Researcher: The target is a bacterial DUF218 domain-containing protein: MNSRDIDQLAKKIWDYHLMRQPLKKADYIFVLCSNDLRVAEYAAKLYQDGWAPKIIFSGNRGSLTNTWPEPEAEKFAQIAIREGVPEKDIIKEPNATNTGENVAFTRKLFQDKDLAIGSLIALQKPFMERRAYATIKKLWPEIDFVVSSPPISYENYPNEILDKEYLINTMVGDLQRLQLYPLKGFIVPQPIPKDVWDAYEKLVQAGFTKHLVVQS

The starting binder is a nanobody: QVQLVESGGGMVQPGGSLRLSCAASGFTIDDHVMSWVRRAPGKGPEWVSVIFPGTPVASYADSVEGRFTISRDNAKNTLYLQMNSLKPEDTALYYCARDEIDDHDDLKEYWGQGTQVTVSS

The two are predicted to dock like this:
């Protein structure tokens, strides 16, 4: 399978992960932190453009950030402050280590602080939008929200740190989770079109297996 | 050190009830996703129920919904599975698990040794 064939299959999965929801003004920008600092920059931009008056960053460390000297929420907050977001408008939830915990711990934090909240703009990496959406629908069904991500194309997403092999392996693994996680009660089901699932199978057969869930 | 110890299994007739317990140490159960998983003879693992940290939100496999209830007692750091209206197909080794939702990497699950539930007439 040549590089062009791989890109065609990968692009199909990339497009499936995108929810393509238009932004709407909200009470908070809710960032599900990760290894991609561009999401922090996007959060700061949305704040500065007036989409929400406050930002919450949620995340500790995952396997791809386990060597960071600080939690993801702290690192993302530092970037937003550098970009001009006042510290008083930032809340940090630094304990979550996965998408479900991002949602559950943030919901609990708002309840514990007796903070009124009616709406969110949830931010994640582009190929994580669908699972973030499905997770919020499962674990915080009463909240009004849209999901969004930095407006970066499939072709431009790879960079010096997050290369194309990382992108494809991660997208393939995340699609597998969309199939498995409803059965565990972690997310609401997401329909997976046959052509998307066929692309998944071909990429797995081609060796893009580094981020598949290993069941015991 | 994380440790999970299941108990409460046994033999019961169809239509009967059992309550499984899972004593946890080395972590606080209310801070984590906690699950019950079962392995029936000759079959792979089946997730039975899950409860989410900081909320009363729980989810159940279709095969047990309406019959089983997952709960926790934070003061005892213990997870429960109340099983009612038991059927022969519920016969399995039941495990308590701290289920790590893996965003990108190797699965880290902490499992106990299991407790046997046998439903037969």
């Amino acid at each position: 399978m040549n590089s062009r064939d791989i890109d065609q299959l990968a692009k199909k999965i990339w497009d499936y992960h995108l929810m393509r929801q238009p932004l709407k003004k909200a009470d908070y920008i809710f960032v599900l932190c990760s290894n991609d600092l561009r999401v922090a920059e996007y959060a700061a931009k949305l704040y500065q453009d007036g989409w929400a008056p406050k930002i919450i960053f949620s995340g500790n460390r995952g396997s791809l950030t386990n060597t960071w000297p600080e939690p993801e929420a702290e690192k993302f907050a530092q970037i937003a402050i550098r970009e001009g977001v006042p510290e008083k408008d930032i809340i940090k939830e630094p304990n979550a280590t996965n998408t479900g915990e991002n949602v559950a711990f943030t919901r609990k934090l708002f309840q514990d602080k007796d903070l009124a909240i009616g709406s969110l703009i949830a931010l994640q990496k582009p190929f994580m939008e669908r699972r973030a959406y499905a997770t919020i629908k499962k674990l915080w069904p009463e909240i009004d929200f849209v999901v969004s991500s930095p407006p970066i194309s499939y072709e431009n997403y790879p960079n010096e740190i997050l290369d194309k092999e990382y992108l494809i392996n991660t997208m393939v693994g995340d699609l597998q989770r969309l199939q498995l996680y409803p059965l565990k009660g972690f997310i609401v089901p997401q329909p997976i079109p046959k052509d998307v699932w066929d692309a998944y199978e071909k990429l797995v057969q081609a060796g893009f297996t580094k981020h598949l869930v290993v069941q015991s | 050190q994380v440790q999970l110890v299941e108990s409460g299994g046994g033999m019961v007739q169809p239509g009967g009830s059992l309550r499984l317990s899972c004593a946890a140490s080395g972590f606080t159960i209310d801070d984590h996703v906690m699950s019950w998983v079962r392995r029936a003879p000759g079959k792979g693992p089946e997730w039975v129920s899950v409860i989410f940290p900081g909320t009363p939100v729980a989810s159940y496999a279709d095969s047990v919904e309406g019959r089983f209830t997952i709960s926790r007692d934070n003061a005892k750091n213990t997870l429960y599975l109340q099983m009612n209206s038991l059927k022969p197909e519920d016969t399995a080794l039941y495990y308590c698990a701290r289920d790590e939702i893996d965003d990108h990497d190797d699965l880290k699950e902490y499992w106990g040794q299991g407790t046997q539930v046998t439903v037969s007439s």

Where do they meet?

Modeller: The site spans target helices and loops, mixing hydrophobic Phe105, Leu139 and Phe186 with basic Arg131, Lys138, Arg177 and Lys184. The binder's CDR2 rests on the hydrophobic residues, while its acidic CDR3 forms salt bridges. Numbering is sequential along each chain, with no antibody scheme. All structures and changes in binding here are predictions, not measurements.

Researcher: Take the start as the baseline. Does Ser59Arg bring about stronger binding?

Modeller: No, predicted binding weakens. Ser59 in CDR2 sits against the target's Lys138, and with arginine the binder cannot be placed reliably. A long, positive side chain may be unwelcome beside that lysine.

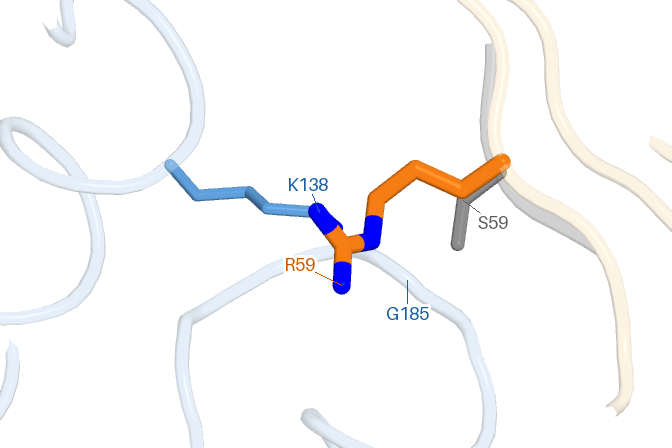
Ser59Arg, overlaid on the earlier pose near target Lys138 and Gly185, with the old side chain gray, the new one orange and target residues blue. Only one of the repeated predictions is pictured each time, with dashes for its possible hydrogen bonds; the text follows the consensus of the predictions, so the two can differ.

Researcher: Does Asp102Lys leave the target bound more firmly than the baseline does?

Modeller: No, less firmly, by prediction. Asp102 in CDR3 only grazes the target's Arg177 and Tyr181. The variant's pose is uncertain, but reversing the charge near an arginine plausibly introduces repulsion.

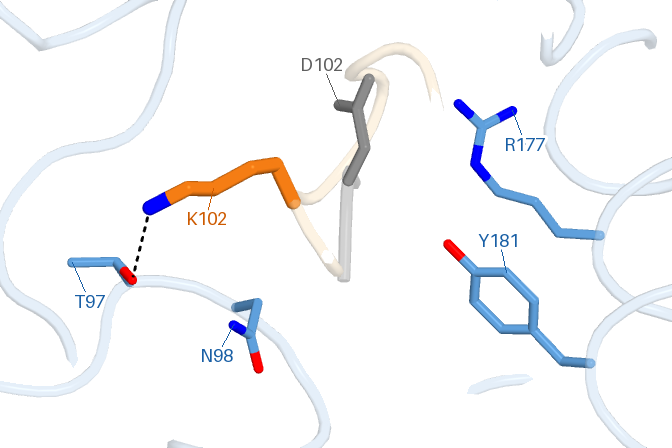
Asp102Lys with target Asn98, Arg177 and Tyr181.

Researcher: Up, down or flat: binding after Pro53Tyr/His104Gln/Asp105Gly/Asp106Pro?

Modeller: Far up in the prediction, and this becomes the baseline. Tyr53 keeps proline's contact with the target's Phe105 and adds a hydrogen bond to Glu101. Gln104 lies against target Leu64 and hydrogen-bonds to His211, where histidine made only glancing contacts. Gly105 forms a backbone hydrogen bond to target Arg177, which aspartate merely brushed. Pro106 skims target Leu212 and Val213, replacing a residue with no steady partner.

Elsewhere, the binder's Ser59 gains a hydrogen bond to Lys138 and its Leu107 reaches Phe186, while its Asp99 loses a salt bridge to Lys184. Glycine's flexibility and proline's rigidity may help shape the loop, but this trial cannot credit any single mutation.

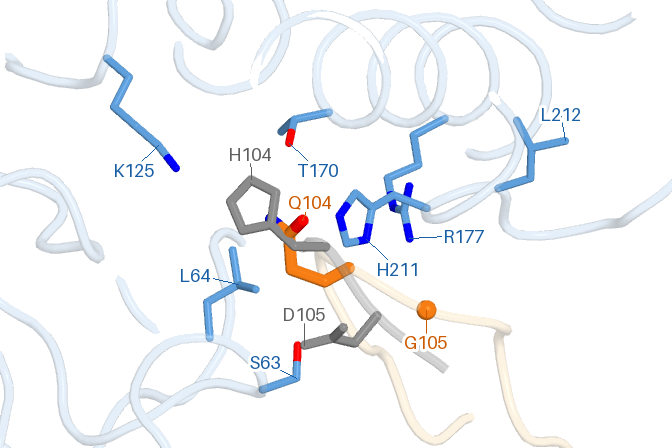
His104Gln and Asp105Gly with target Leu64, Arg177 and His211.

Researcher: Rate Ile101Trp for its effect on binding.

Modeller: Very harmful, the prediction suggests. Ile101 nestles against the target's Asn98, Tyr181 and Phe186, with a backbone hydrogen bond to Asn98. Tryptophan yields no dependable pose, probably because its double ring is too large for that space.

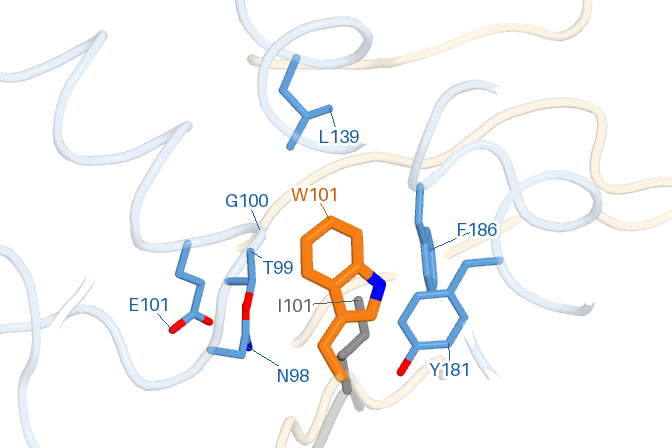
Ile101Trp with target Asn98, Tyr181 and Phe186.

Researcher: Does Asp103Trp reduce affinity for the target?

Modeller: Yes, predicted affinity falls sharply. Asp103 forms a salt bridge with the target's Arg131, hydrogen-bonds to both the side chain and backbone of Thr99, touches Asn98, and bonds through its own backbone to Arg177. The variant cannot be placed with confidence. A bulky, neutral ring presumably cannot stand in for the carboxylate in that network.

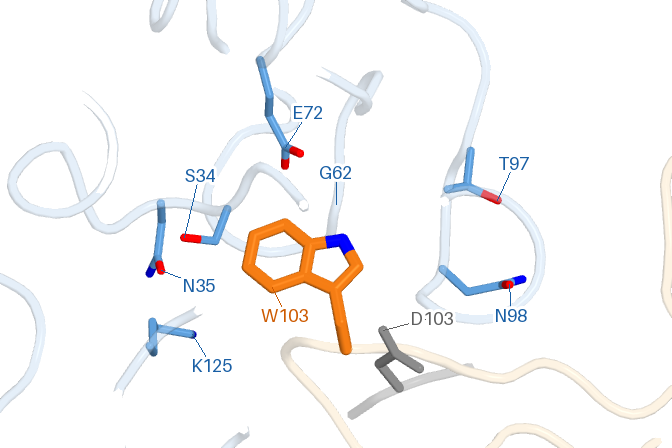
Asp103Trp with target residues including Thr97, Asn98 and Lys125.

Researcher: Does Ser59Gln give stronger binding than the baseline?

Modeller: No, modelled binding weakens greatly. Glutamine keeps serine's hydrogen bond to the target's Lys138, adds one to the Pro182 backbone and touches Gly185. These contacts do not explain the loss, so extra contacts alone are a poor guide.

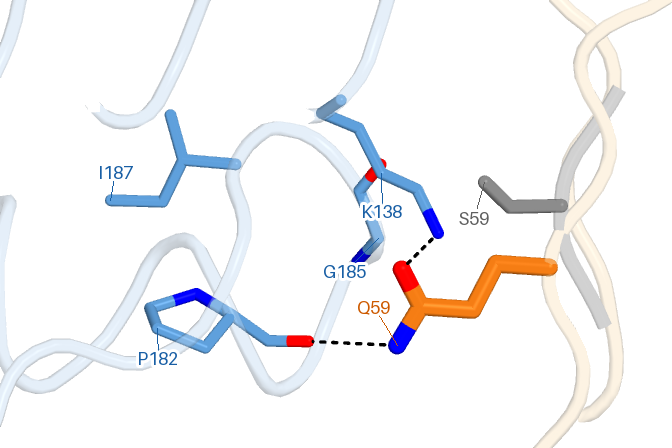
Ser59Gln with target Lys138, Pro182 and Gly185.

Researcher: Is the target held more firmly after Gln104His?

Modeller: Yes, more firmly in the prediction, so the starting histidine returns to the baseline. Both residues contact the target's Leu64 and make a backbone hydrogen bond to His211. Histidine trades glutamine's other hydrogen bond for packing against His211, and the binder's Asp103 also settles against Thr99. A flat ring may suit this spot better than a flexible amide.

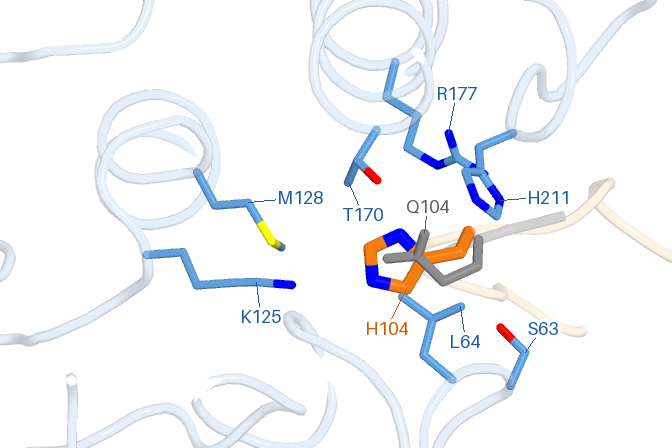
Gln104His with target Ser63, Leu64 and His211.

Researcher: Does binding go up, go down or stay flat with Val50Ser/Pro56Gly/Asp99Asn/Leu107Val?

Modeller: Far down, as computed. Val50 brushes the target's Lys184, Gly185 and Phe186, whereas serine brushes only Lys184. Gly56 loses proline's faint contact with target Arg107. Asn99 still lies against Phe186 but lacks aspartate's charge. Leu107 covers target Lys184 and Phe186, while valine meets Tyr181 and Val213 instead. Thinner packing around Phe186 may contribute, though the four effects cannot be separated.

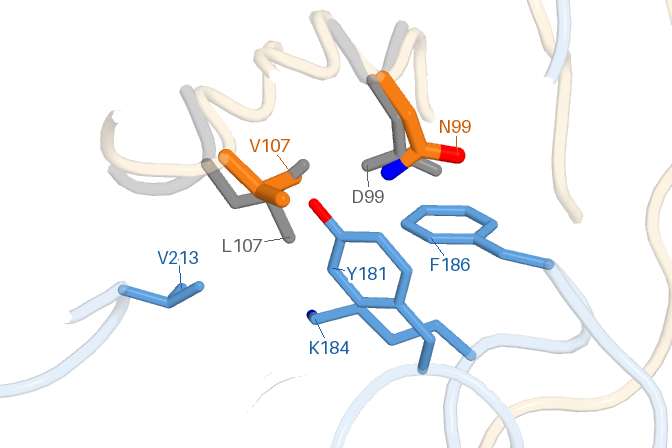
Leu107Val and Asp99Asn with target Tyr181, Lys184, Phe186 and Val213.

Researcher: How does Glu100Asp rate as a modification?

Modeller: Beneficial, most likely: predicted binding improves, and it joins the baseline. Neither residue at this CDR3 position has a lasting contact with the target, so the interface offers no explanation. The shorter side chain might favor the loop's bound shape.

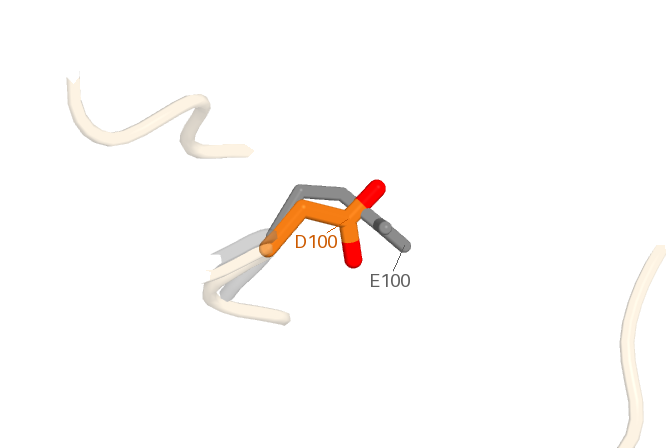
Glu100Asp, with no target residue near enough to draw.

Researcher: Does Gly105Tyr lower affinity?

Modeller: Yes, affinity is expected to decrease. Tyrosine retains the backbone hydrogen bond to the target's Arg177 and adds packing against Ser63 and His211. In CDR2, Ser59 gains contact with target Gly185 while Thr55 loses Ala104. The loop may need a backbone shape that comes more easily to glycine.

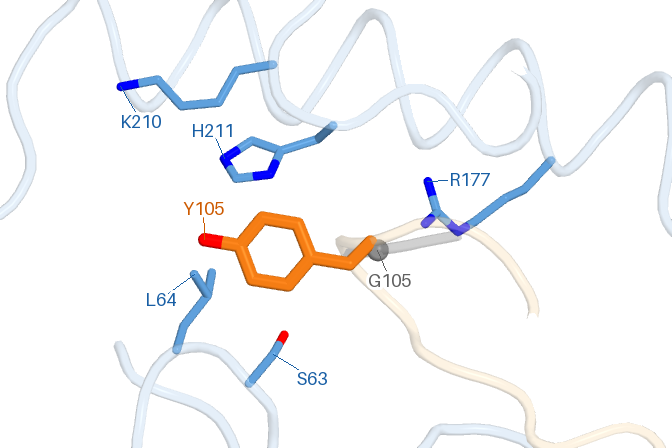
Gly105Tyr with target Ser63, Arg177 and His211.

Researcher: Does Tyr53Pro bring about stronger binding?

Modeller: Yes, stronger binding is predicted, and the baseline takes back its original proline. Tyrosine hydrogen-bonds to the target's Asn98 and contacts Gly100, Glu101, Ala104 and Phe105; proline keeps only Glu101 and Phe105. However, the binder's Phe52 now meets Gly100 and Glu101 while leaving Phe186, and its Trp47 reaches Lys138. Proline may let CDR2 seat better, even though binder Ser59 and Ile101 also give up hydrogen bonds.

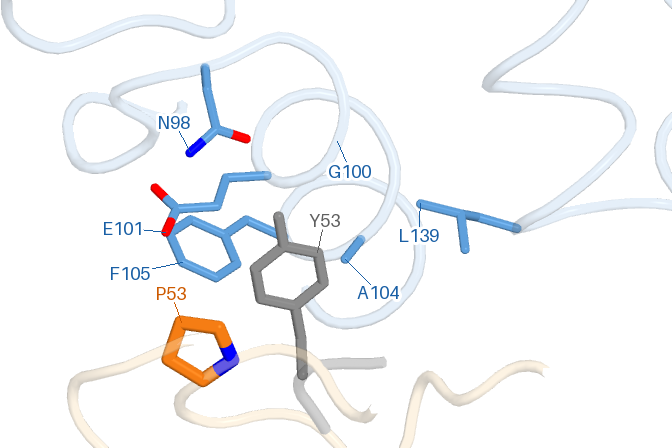
Tyr53Pro with target Asn98, Glu101, Ala104 and Phe105.

Researcher: I'm curious whether Phe52Thr/Asp103Pro/Pro106Leu/Leu107Ile leaves the target bound more firmly.

Modeller: No, far less firmly by prediction, and no trustworthy pose emerges. The mutations remove the Phe52 ring from target Gly100, Glu101, Ala104 and Leu139, and take away Asp103's carboxylate. They also alter Pro106, near target Leu212 and Val213, and Leu107, against Lys184 and Phe186. Losing Asp103 is a reasonable suspect, but any of them could contribute.

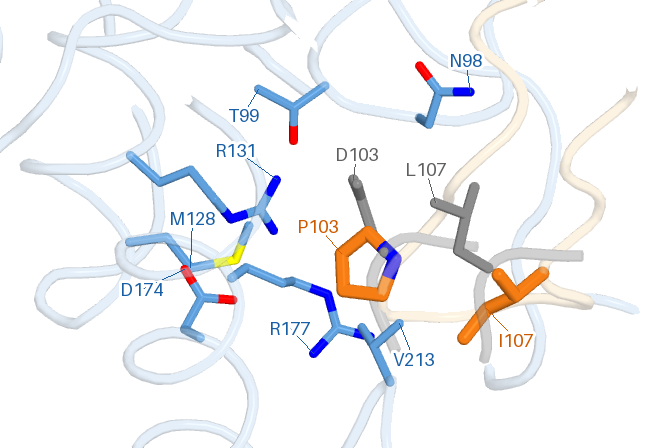
Asp103Pro and Leu107Ile with target Thr99, Arg131, Arg177 and Val213.

Researcher: Up, down or flat after Pro53Leu?

Modeller: Down, in the prediction. Leucine touches the same target residues as proline, Glu101 and Phe105. The binder's Phe52 loses Glu101, although its Ile101 gains contact with Tyr181 and a backbone hydrogen bond to Asn98. Since proline outranks both leucine and tyrosine, its compactness or backbone constraint may be what matters.

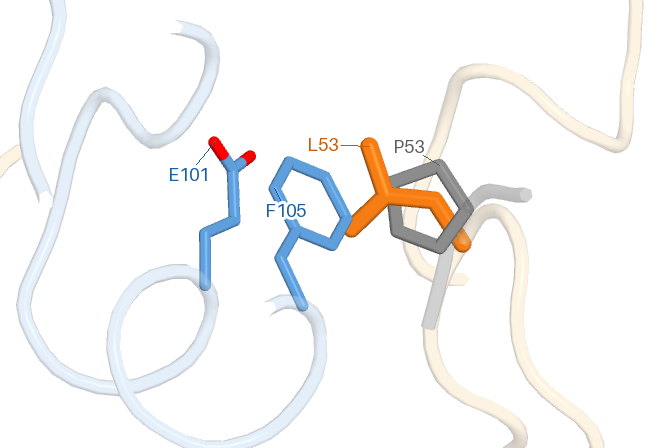
Pro53Leu with target Glu101 and Phe105.

Researcher: Rate Val50Leu for binding.

Modeller: Neutral, most likely; predicted binding is about the same, so the baseline keeps valine. Leucine rests against the target's Gly185 and Phe186, which valine hardly reaches, and binder Ile101 gains Tyr181. But binder Ser59 loses its hydrogen bond to the Gly185 backbone, and Asp99 loses the salt bridge it makes with Lys184 in this baseline. The gains and losses may cancel.

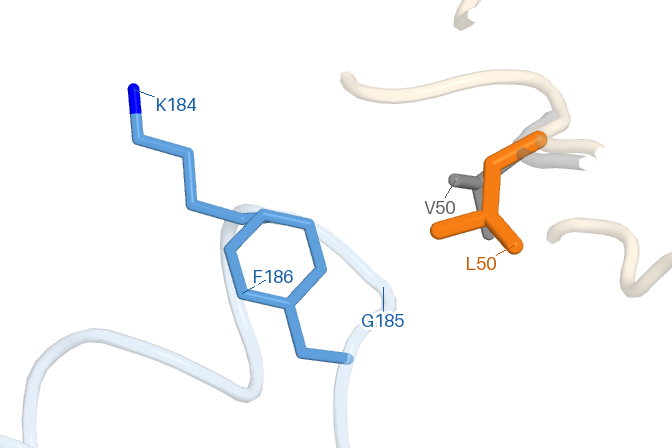
Val50Leu with target Lys184, Gly185 and Phe186.

Researcher: Does Asp103Tyr reduce affinity?

Modeller: Yes, computed affinity drops steeply. The backbone hydrogen bond to target Arg177 survives, but the Arg131 salt bridge, the Thr99 hydrogen bonds and the Asn98 contact disappear. Binder Pro56, Asp102 and Leu107 also lose contacts, though Trp47 gains target Leu183. As with tryptophan, this suggests the position needs a small, acidic side chain.

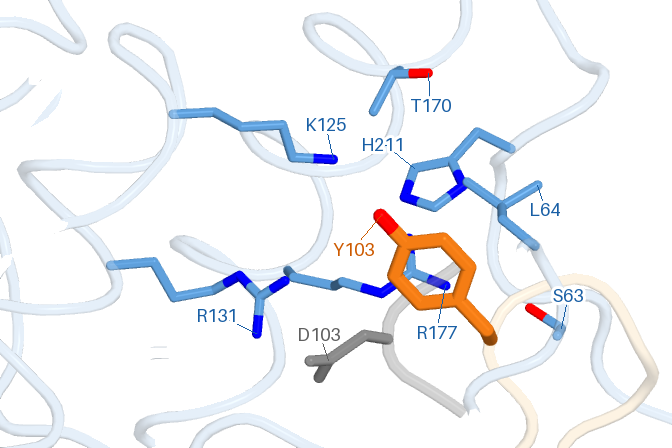
Asp103Tyr with target Arg131, Arg177 and His211.

Researcher: Which design ranks highest overall?

Modeller: The baseline left by Tyr53Pro, which is predicted to bind far better than the start: QVQLVESGGGMVQPGGSLRLSCAASGFTIDDHVMSWVRRAPGKGPEWVSVIFPGTPVASYADSVEGRFTISRDNAKNTLYLQMNSLKPEDTALYYCARDDIDDHGPLKEYWGQGTQVTVSS

With positions 53 and 104 restored, it differs from the start only by Glu100Asp/Asp105Gly/Asp106Pro, all in CDR3.

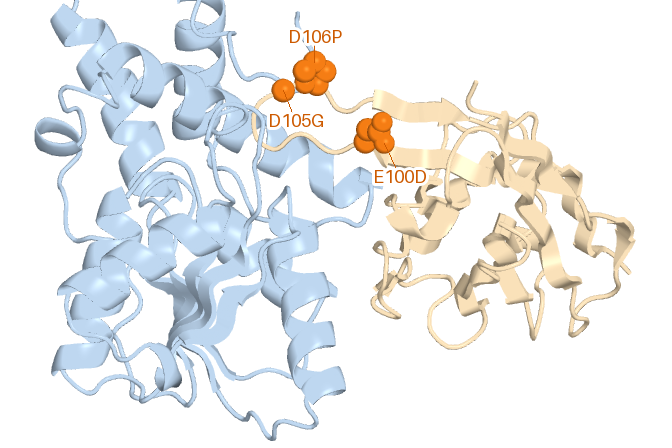
The whole final complex, with the target pale blue, the binder pale orange and side chains that differ from the start as orange spheres.

Researcher: What does this target want from a binder?

Modeller: The predictions favor acidic residues facing its basic ones, most clearly Asp103 at target Arg131 and Thr99. Binder Asp102 lies near Arg177, and binder Asp99 and Glu109 pair with Lys184. They also favor a CDR3 with Asp100, a His104 ring against target Leu64 and His211, and Gly105 followed by Pro106, with the glycine backbone bonded to Arg177.

The modelled hydrophobic contact comes from Ile101 and Leu107 at target Phe186, Phe52 at Leu139, compact Pro53 at Phe105, and framework Trp47 around Lys184, though only positions 53 and 101 among these are tested singly. The predictions disfavor long side chains at 59, lysine at 102, leucine or tyrosine at 53, and large aromatic rings at 101, 103 or 105, even where the bigger residue adds contacts.